# Nanobody variants against the acetyltransferase RimI

The target is RimI from Commensalibacter, annotated as the acetylase of ribosomal protein S18, and the binder is a 124-residue nanobody.

Target sequence: MSALNNIHPSTPVTVSITFLRMDHFPTYELLDLPAGYSLEKLSFVPVPLYRYLYGNVGKSCCWWMRRVLSDQYLEQLFSDPLIEVYILKDSENIISGFFELDCTLFTSINVAYFGLMPHLVGQGIGTAFFHQAIRKAWEKKPSCLRINTCNLDNPRALEIYKKAGFEPFKVETELWNIPDVLNLPIPKKYRKK

Starting nanobody: EVQLVESGGGLVQPGGSLRLSCAASGFALDFDNLIGWVRRAPGKGEELVARDFLSGGSTSYADSVKGRFTISADISKNTAYLQMNSLRVEDTAVYYCAKLDPTDGGYSDVSAYWGQGTLVTVSS

Modelled complex:
């Protein structure tokens, strides 16, 4: 993991990051998963399984940062039971999506990652799945929930989060140098020349 | 345990320079770390002015400091740095070093480790 990441070609990308928070349990009724879908909290998160989840869910959203982190880093991260990974399964027990909760700060729970496998995006189940993340997070009785999204994410993510009750509270602009070797589908309009 | 100690703040005139240091202990500053510098000015919220994702070879700066500030690290000394040039009165703030969790939504300020801060005052 040494100096290779410091020298290899990268694509500079201007990223707008929206920070959101939810300070109260929703006043509306959370949706249940559609018939045939189930949610499983992983009691053990093997790094290869996590890289499969992260890699497939995040490719179209250009998730990259955990691709360059070491297996040792991820092993240490998931050894903490307050870092929770949940998978969505269909009726044939096929993994359909995942979310990751960071519960290490008891008063504020961060939804670190949320998403569906690509073939399920736009099929009308994303909101119900997101409501499961909200339900699981609030079961821990925090003072608030947090989530971030950026302009490389699914373009509907911000609307989904706001409709669920998350409120934006700051926006930051960053320049990311995404390694070209990752071969991610970076939209040309976000590339800085 | 995990500690970050900032130093190098002080009083400087507009146009001047300062170099802030962030000595890390309780963990190794290595290529898996995301190190950031955050400032808090009177009447303003917290602003991430610079971050360095060592493993990804990626650095980022707030627009307000781009071209004037440079983040760096010396792994052998377990120390991160922020070189601040062409300082302006608006740069007056307490500067904090942070160990941040790298995520594709930027960073999480919920679970960050923070130093105690070092005061930078820019005035004529």
């Amino acid at each position: 993991m040494s100096a290779l990441n410091n020298i290899h070609p990268s694509t500079p990308v201007t990223v707008s990051i929206t920070f959101l928070r939810m300070d109260h349990f929703p006043t509306y009724e959370l949706l249940d998963l559609p018939a045939g879908y189930s949610l499983e909290k992983l009691s053990f998160v093997p790094v290869p399984l996590y890289r499969y989840l992260y890699g497939n869910v995040g490719k179209s959203c250009c998730w990259w940062m955990r691709r360059v982190l070491s297996d040792q880093y991820l092993e240490q991260l998931f050894s903490d039971p307050l870092i929770e990974v949940y998978i969505l399964k269909d009726s044939e027990n096929i993994i359909s999506g995942f979310f990751e909760l960071d519960c290490t700060l008891f008063t504020s729970i961060n939804v670190a990652y949320f998403g569906l496998m690509p073939h399920l995006v736009g099929q009308g189940i994303g909101t119900a799945f997101f409501h499961q993340a909200i339900r699981k997070a609030w079961e821990k009785k925090p003072s608030c929930l947090r989530i971030n999204t950026c302009n490389l994410d699914n373009p509907r993510a911000l609307e989904i989060y706001k409709k669920a009750g998350f409120e934006p509270f700051k926006v930051e602009t960053e320049l990311w140098n995404i390694p070209d070797v990752l071969n991610l589908p970076i939209p040309k309009k976000y590339r800085k020349k | 345990e995990v500690q970050l100690v900032e130093s190098g703040g002080g009083l400087v005139q507009p146009g001047g320079s300062l170099r802030l240091s962030c000595a890390a202990s309780g963990f190794a500053l290595d290529f898996d770390n995301l190190i950031g510098w955050v400032r808090r000015a009177p009447g303003k919220g917290e602003e991430l002015v610079a971050r360095d994702f060592l493993s990804g070879g990626s650095t980022s700066y707030a627009d307000s400091v781009k071209g004037r500030f440079t983040i760096s690290a010396d792994i052998s000394k377990n120390t991160a740095y922020l070189q601040m040039n062409s300082l302006r009165v608006e740069d007056t703030a307490v500067y904090y070093c942070a160990k941040l969790d790298p995520t594709d939504g930027g960073y999480s300020d919920v679970s960050a480790y923070w130093g105690q801060g070092t005061l930078v005052t820019v005035s004529s």

The site on RimI combines a largely hydrophobic helical stretch, including W64, M65, L69 and Y73, with strands carrying polar and charged residues such as D102, Y113, R146, N148 and E174. Numbering is sequential along each chain and follows no antibody scheme. All structures and binding effects here are computed, not measured. Each variant is built on, and compared with, the best design so far, called the reference.

## D32E + T103L

In CDR1, D32 lies against target L69 and Y73 and hydrogen-bonds to S70, while T103 in CDR3 only grazes target M65, R66 and Y113. The variant's affinity is estimated to be higher than that of the starting design, and it becomes the reference.

E32 keeps the aspartate's contacts and also rests on target S70, and L103 settles against target A112 and Y113, although binder P102 loses contact with target L69. The leucine's added packing is a plausible reason, but the mutations are not tested separately.

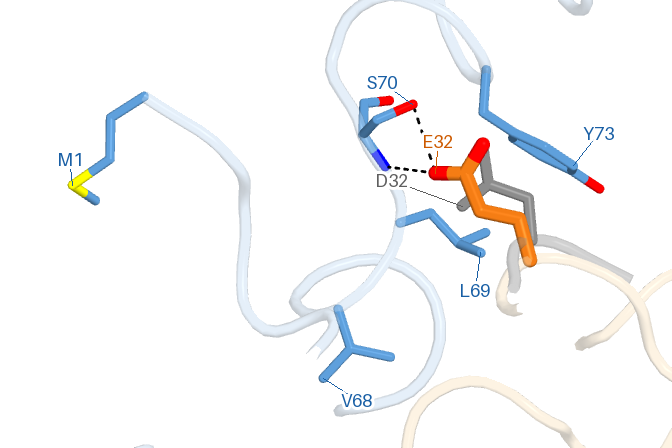
D32E, with the old side chain in gray, the new one in orange, and target residues including L69, S70 and Y73 in blue. Only one of the repeated predictions is pictured each time, with dashes for its possible hydrogen bonds; the description keeps to bonds found in a majority of the models.

## F31T + G106F

F31 in CDR1 has no persistent target contact, and G106 in CDR3 brushes target I17, M65 and W176. This binder is predicted to underperform the reference badly. It cannot be placed reliably on RimI, so there are no new contacts to read. Possibly the loop has no room for a ring at 106.

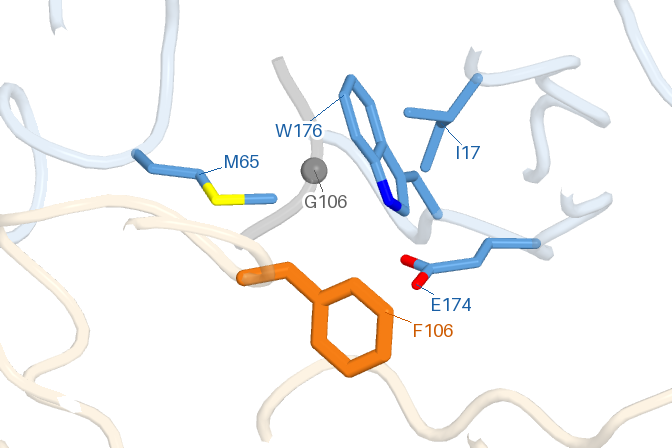
G106F overlaid on the reference pose, near target I17, M65, E174 and W176.

## F31L + P102V

F31 has no regular partner on the target, while P102 in CDR3 rests on target M65. The prediction classes the pair as roughly affinity-neutral, and the reference stays.

V102 adds packing on target L69 and a backbone hydrogen bond to R66, and binder Y107 gains a bond to target K170. Binder L103 loses target A112, however, so gains and losses may cancel.

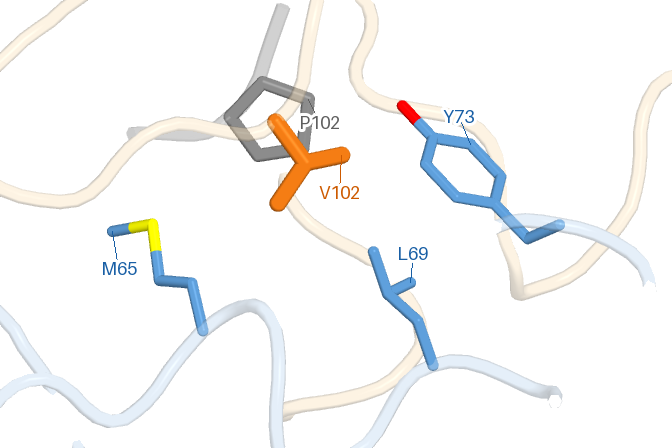
P102V beside target M65, L69 and Y73.

## D101L + D104Y + S111F

In CDR3, D101 sits near the like-charged target D102, to which binder S111 hydrogen-bonds. D104 nestles against target W63, M65 and Y113, bonding to Y54, Y113 and the backbone of W64 and M65. These mutations sharply reduce predicted affinity, leaving no dependable model of the complex. Disruption of the D104 network is the likeliest cause.

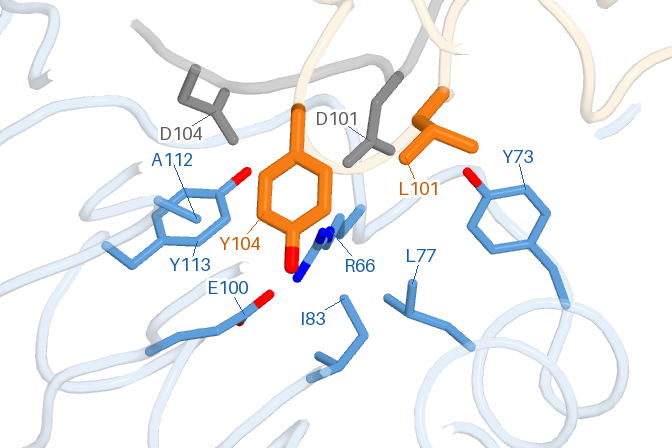
D104Y and D101L overlaid on the reference pose, with target R66, Y73, L77 and Y113.

## D104Y + D109W + V110S

Alongside D104 and its hydrogen bonds, this variant changes D109, which forms a salt bridge with target R146, and V110, which touches target L105 and N110. Following these mutations, computed binding is greatly reduced and the binder's position is uncertain. Each removes a contacting side chain, so any could contribute.

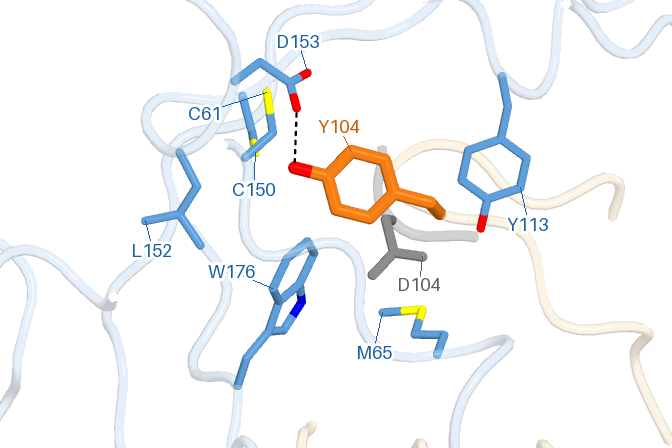
D104Y among target residues including M65, Y113 and W176.

## F31T + E32R + P102V

Next to the unengaged F31, E32 bonds to target S70 and lies against L69 and Y73. Binder P102 touches target M65. Affinity is estimated to be far below that of the reference, and no clear binding mode emerges. Since P102V is tolerated alongside F31L, suspicion falls on the CDR1 mutations.

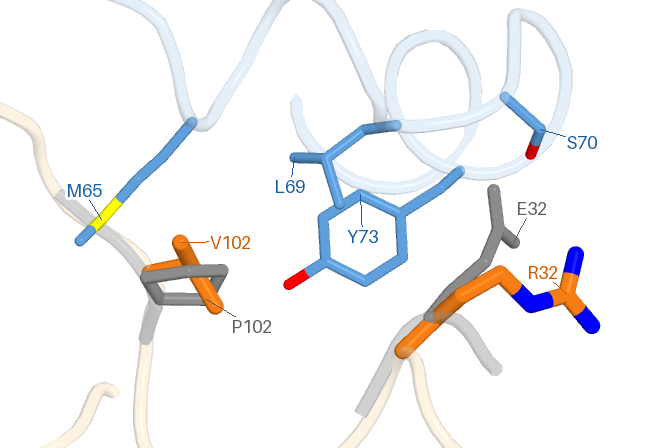
E32R and P102V with target M65, L69, S70 and Y73.

## L103P + Y107G + V110T

L103 contacts target A112 and Y113, and V110 contacts target L105 and N110. Between them, Y107 leans on target F19 and hydrogen-bonds to E172 and, through its backbone, N148. The binder is predicted to fall far short of the reference, with no trustworthy placement. Proline and glycine probably both remove packing and alter the shape of CDR3.

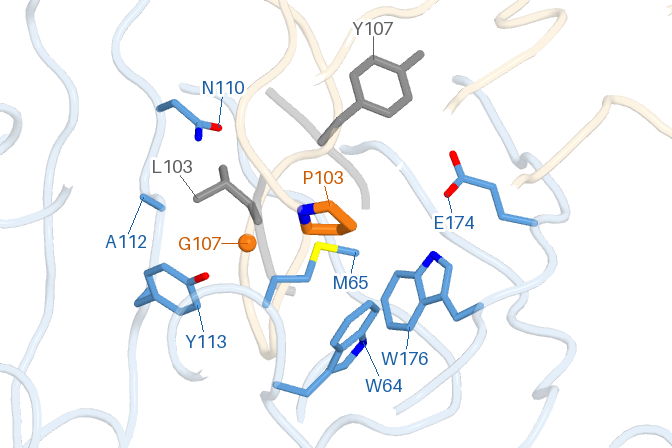
Y107G and L103P overlaid on the reference pose, with target M65, A112, Y113 and E174.

## T59S + P102W + Y107H

T59 in CDR2 skims target L175 and N177, while P102 and Y107 rest on target M65 and F19, respectively. The prediction classes this set as strongly affinity-reducing, and the geometry is unresolved. Tryptophan may crowd the helical stretch, or histidine may replace the tyrosine poorly.

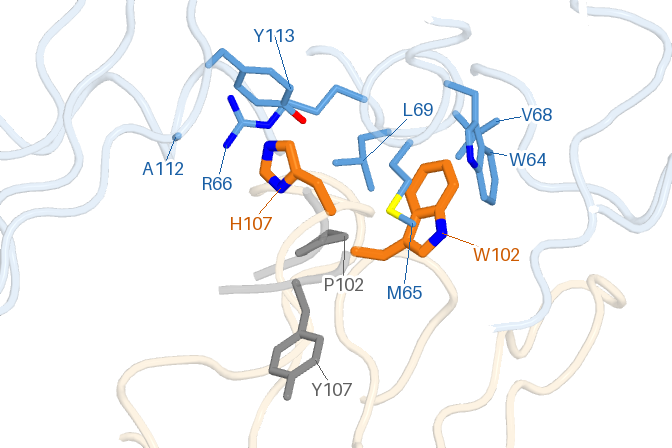
Y107H and P102W overlaid on the reference pose, with target M65, R66, L69 and Y113.

## S58T + V110Y

S58 in CDR2 hydrogen-bonds to the backbone of target N177, and V110 sits against target L105 and N110. The mutations greatly lower modelled affinity, with no convincing complex. Tyrosine may be too bulky here, though threonine's extra methyl could also interfere.

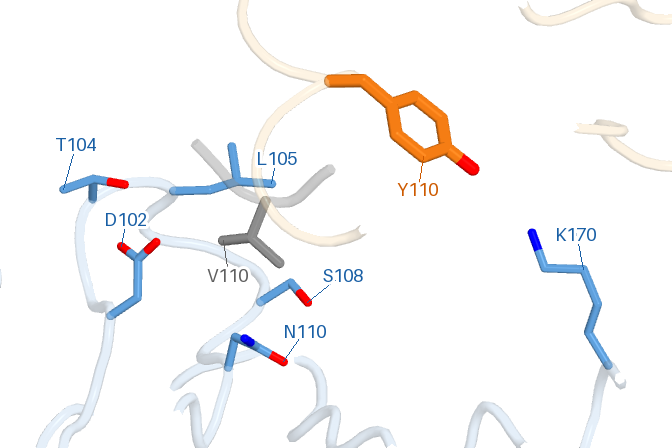
V110Y overlaid on the reference pose, near target L105, S108 and N110.

## S108D + V110T

Binder S108 lightly touches target D102 and N110, close to where binder V110 meets target L105. Following the change, predicted binding is much weaker and the nanobody has no settled position. The new carboxylate may repel target D102, while threonine puts a hydroxyl into a partly hydrophobic contact.

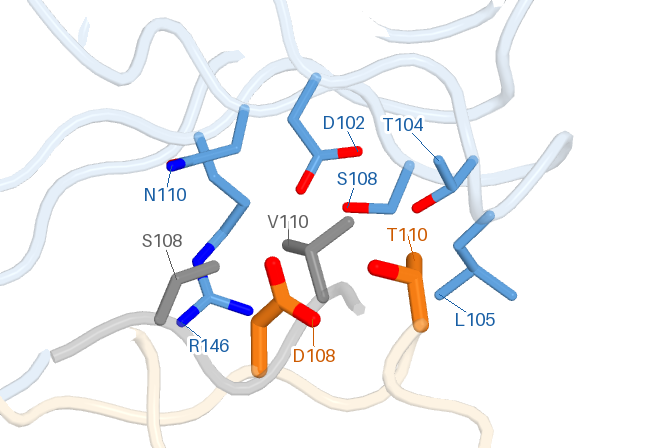
V110T and S108D overlaid on the reference pose, with target D102, L105, N110 and R146.

## T59S + D104Y

T59 makes only glancing contact, whereas D104 bonds to target Y54, Y113 and the backbone of W64 and M65. Estimated affinity is far lower than that of the reference, without a reliable structure. As T59S is conservative, this is the clearest suggestion that tyrosine cannot stand in for the compact carboxylate at 104.

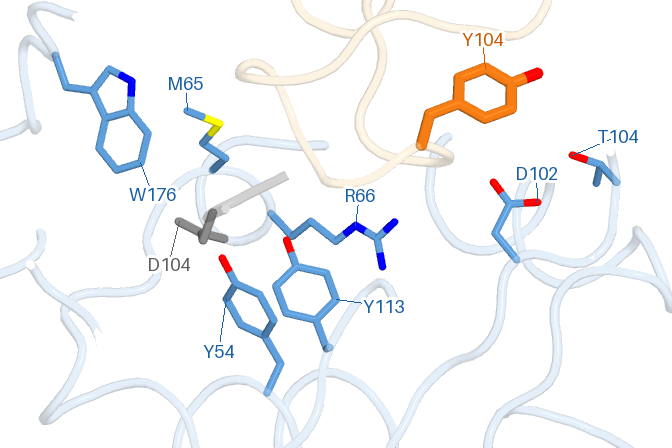
D104Y overlaid on the reference pose, with target Y54, M65, R66 and Y113.

## S55F + D101R + P102V

S55 in CDR2 scarcely reaches target L4, N5 and V68. Binder D101 lies near target D102, and binder P102 on target M65. This binder is predicted to outbind the reference by a wide margin and takes its place.

F55 packs against target H8, V68 and P179. R101 forms a salt bridge with target D102 and lies along L77 and I83. V102 contacts target M65, L69 and Y73, with its backbone bonding to R66 and Y73. Binder G56, S58 and T59 also gain contacts along target L175 to N177, while V110 loses target N110.

Replacing repulsion with attraction and filling a hydrophobic patch probably explain the gain. P102V looks neutral in its earlier pairing, but its share here cannot be separated.

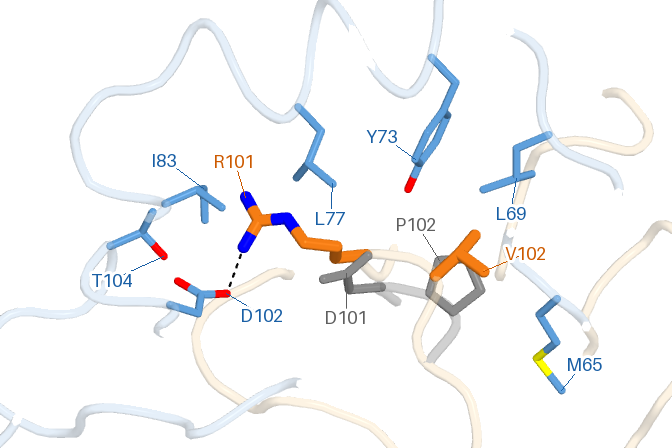
P102V and D101R with target M65, L69, Y73, L77, I83 and D102.

## V102D + L103G + Y107T

V102 sits on target M65, L69 and Y73, and L103 on target A112 and Y113. Y107 touches target F19 and now bonds to K170. The prediction classes the variant as strongly affinity-reducing, with no credible binding mode. Placing a charge on a hydrophobic surface while trimming nearby side chains probably undoes the packing of CDR3.

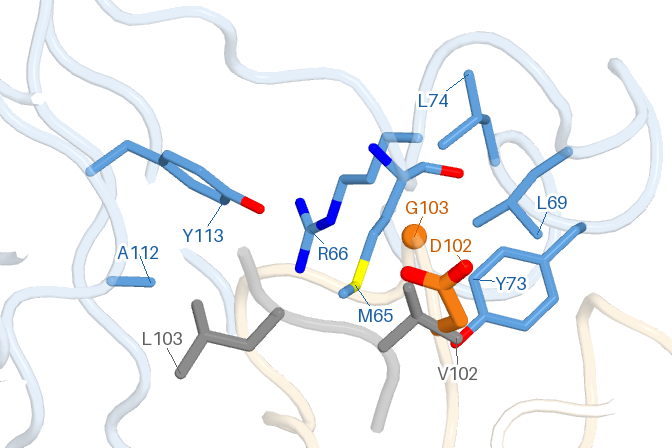
V102D and L103G overlaid on the reference pose, with target M65, L69, Y73, A112 and Y113.

## R51A + F53Y + F55I

In CDR2, R51 forms a salt bridge with target E174, F53 covers target W64, M65, V68 and L69, and F55 meets target H8, V68 and P179. The mutations reduce predicted affinity severely.

A51 loses the salt bridge. Y53 keeps target M65 but trades its other contacts for packing and a hydrogen bond with E174, and I55 reaches only target V68 and L69. Binder S60 gains a bond to target E174, but binder S58, T59 and G106 lose contacts along that strand. The new bonds apparently cannot repay the lost charge pairing and aromatic packing.

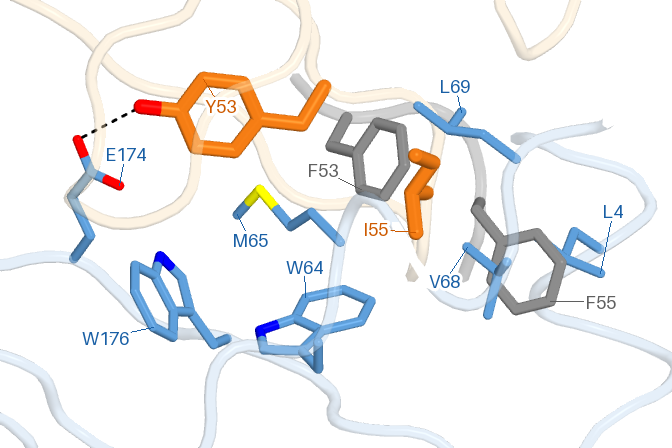
F55I and F53Y with target W64, M65, V68, L69 and E174.

## G57M + Y107R

G57 in CDR2 just brushes target N177, while Y107 engages target F19, N148 and K170. Following these mutations, computed binding drops steeply and the complex is poorly defined. Arginine may be repelled by target K170, or the CDR2 turn may need glycine's flexibility.

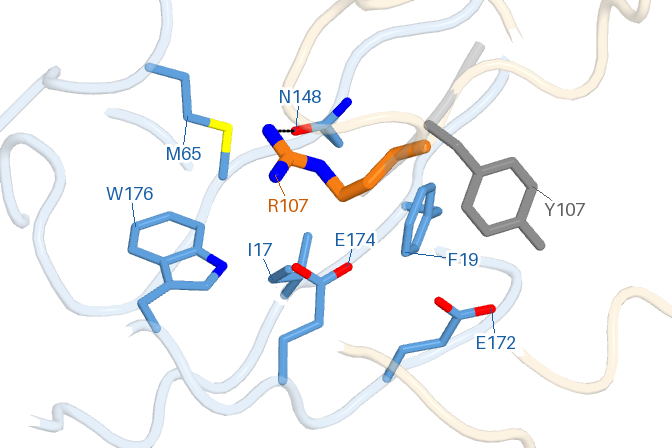
Y107R among target residues including F19, N148, E172 and E174.

## E32D + D52I

E32 lies against target L69 and Y73 and bonds to S70, while D52 in CDR2 has no lasting target contact. The variant's affinity is estimated to be higher than that of the reference, and both mutations are kept.

The restored D32 makes the same contacts as the glutamate, and I52 has no steady partner on RimI. The contacts do not explain this improvement.

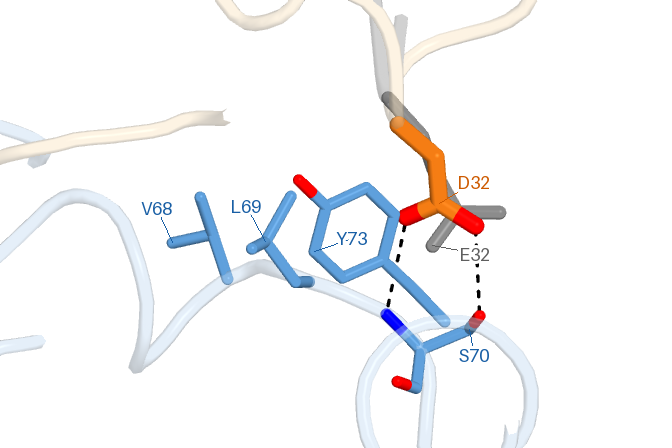
E32D beside target V68, L69, S70 and Y73.

## The resulting design and what RimI wants

The best design overall carries D52I + S55F + D101R + P102V + T103L. It is predicted to bind far better than the starting nanobody, through a confidently modelled interface.

Final nanobody: EVQLVESGGGLVQPGGSLRLSCAASGFALDFDNLIGWVRRAPGKGEELVARIFLFGGSTSYADSVKGRFTISADISKNTAYLQMNSLRVEDTAVYYCAKLRVLDGGYSDVSAYWGQGTLVTVSS

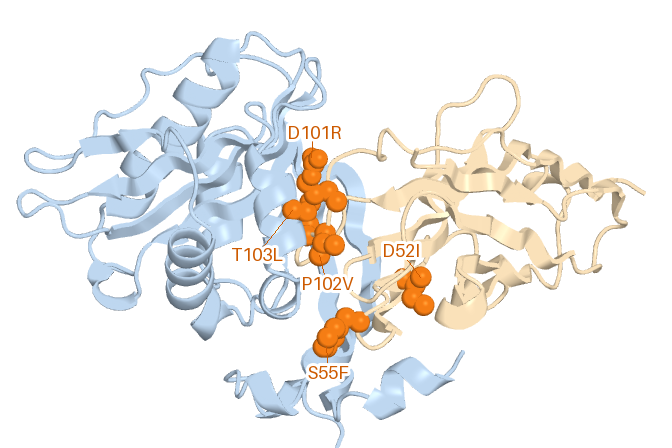
The whole final complex, with the target pale blue, the binder pale orange, and side chains that differ from the start as orange spheres.

The predictions favor a CDR3 that surrounds a polar anchor with hydrophobic packing. Aspartate at 104 bonds to target Y54, Y113 and nearby backbone. Valine at 102 covers the helical stretch, leucine at 103 meets target A112 and Y113, and tyrosine at 107 lies on target F19. Favored charges complement the target, with binder R101 facing D102, binder D109 facing R146, and binder R51 facing E172 and E174.

In CDR2, the models favor phenylalanines at 53 and 55 around target V68, followed by small residues that hydrogen-bond along the target strand from T173 to N177. In CDR1, an acidic residue at 32 suits target S70.

The predictions argue against tyrosine at 104, replacing Y107 or V110, acidic side chains near target D102, and charge at binder position 102. These preferences all come from combined mutations, so each remains an inference about its individual position.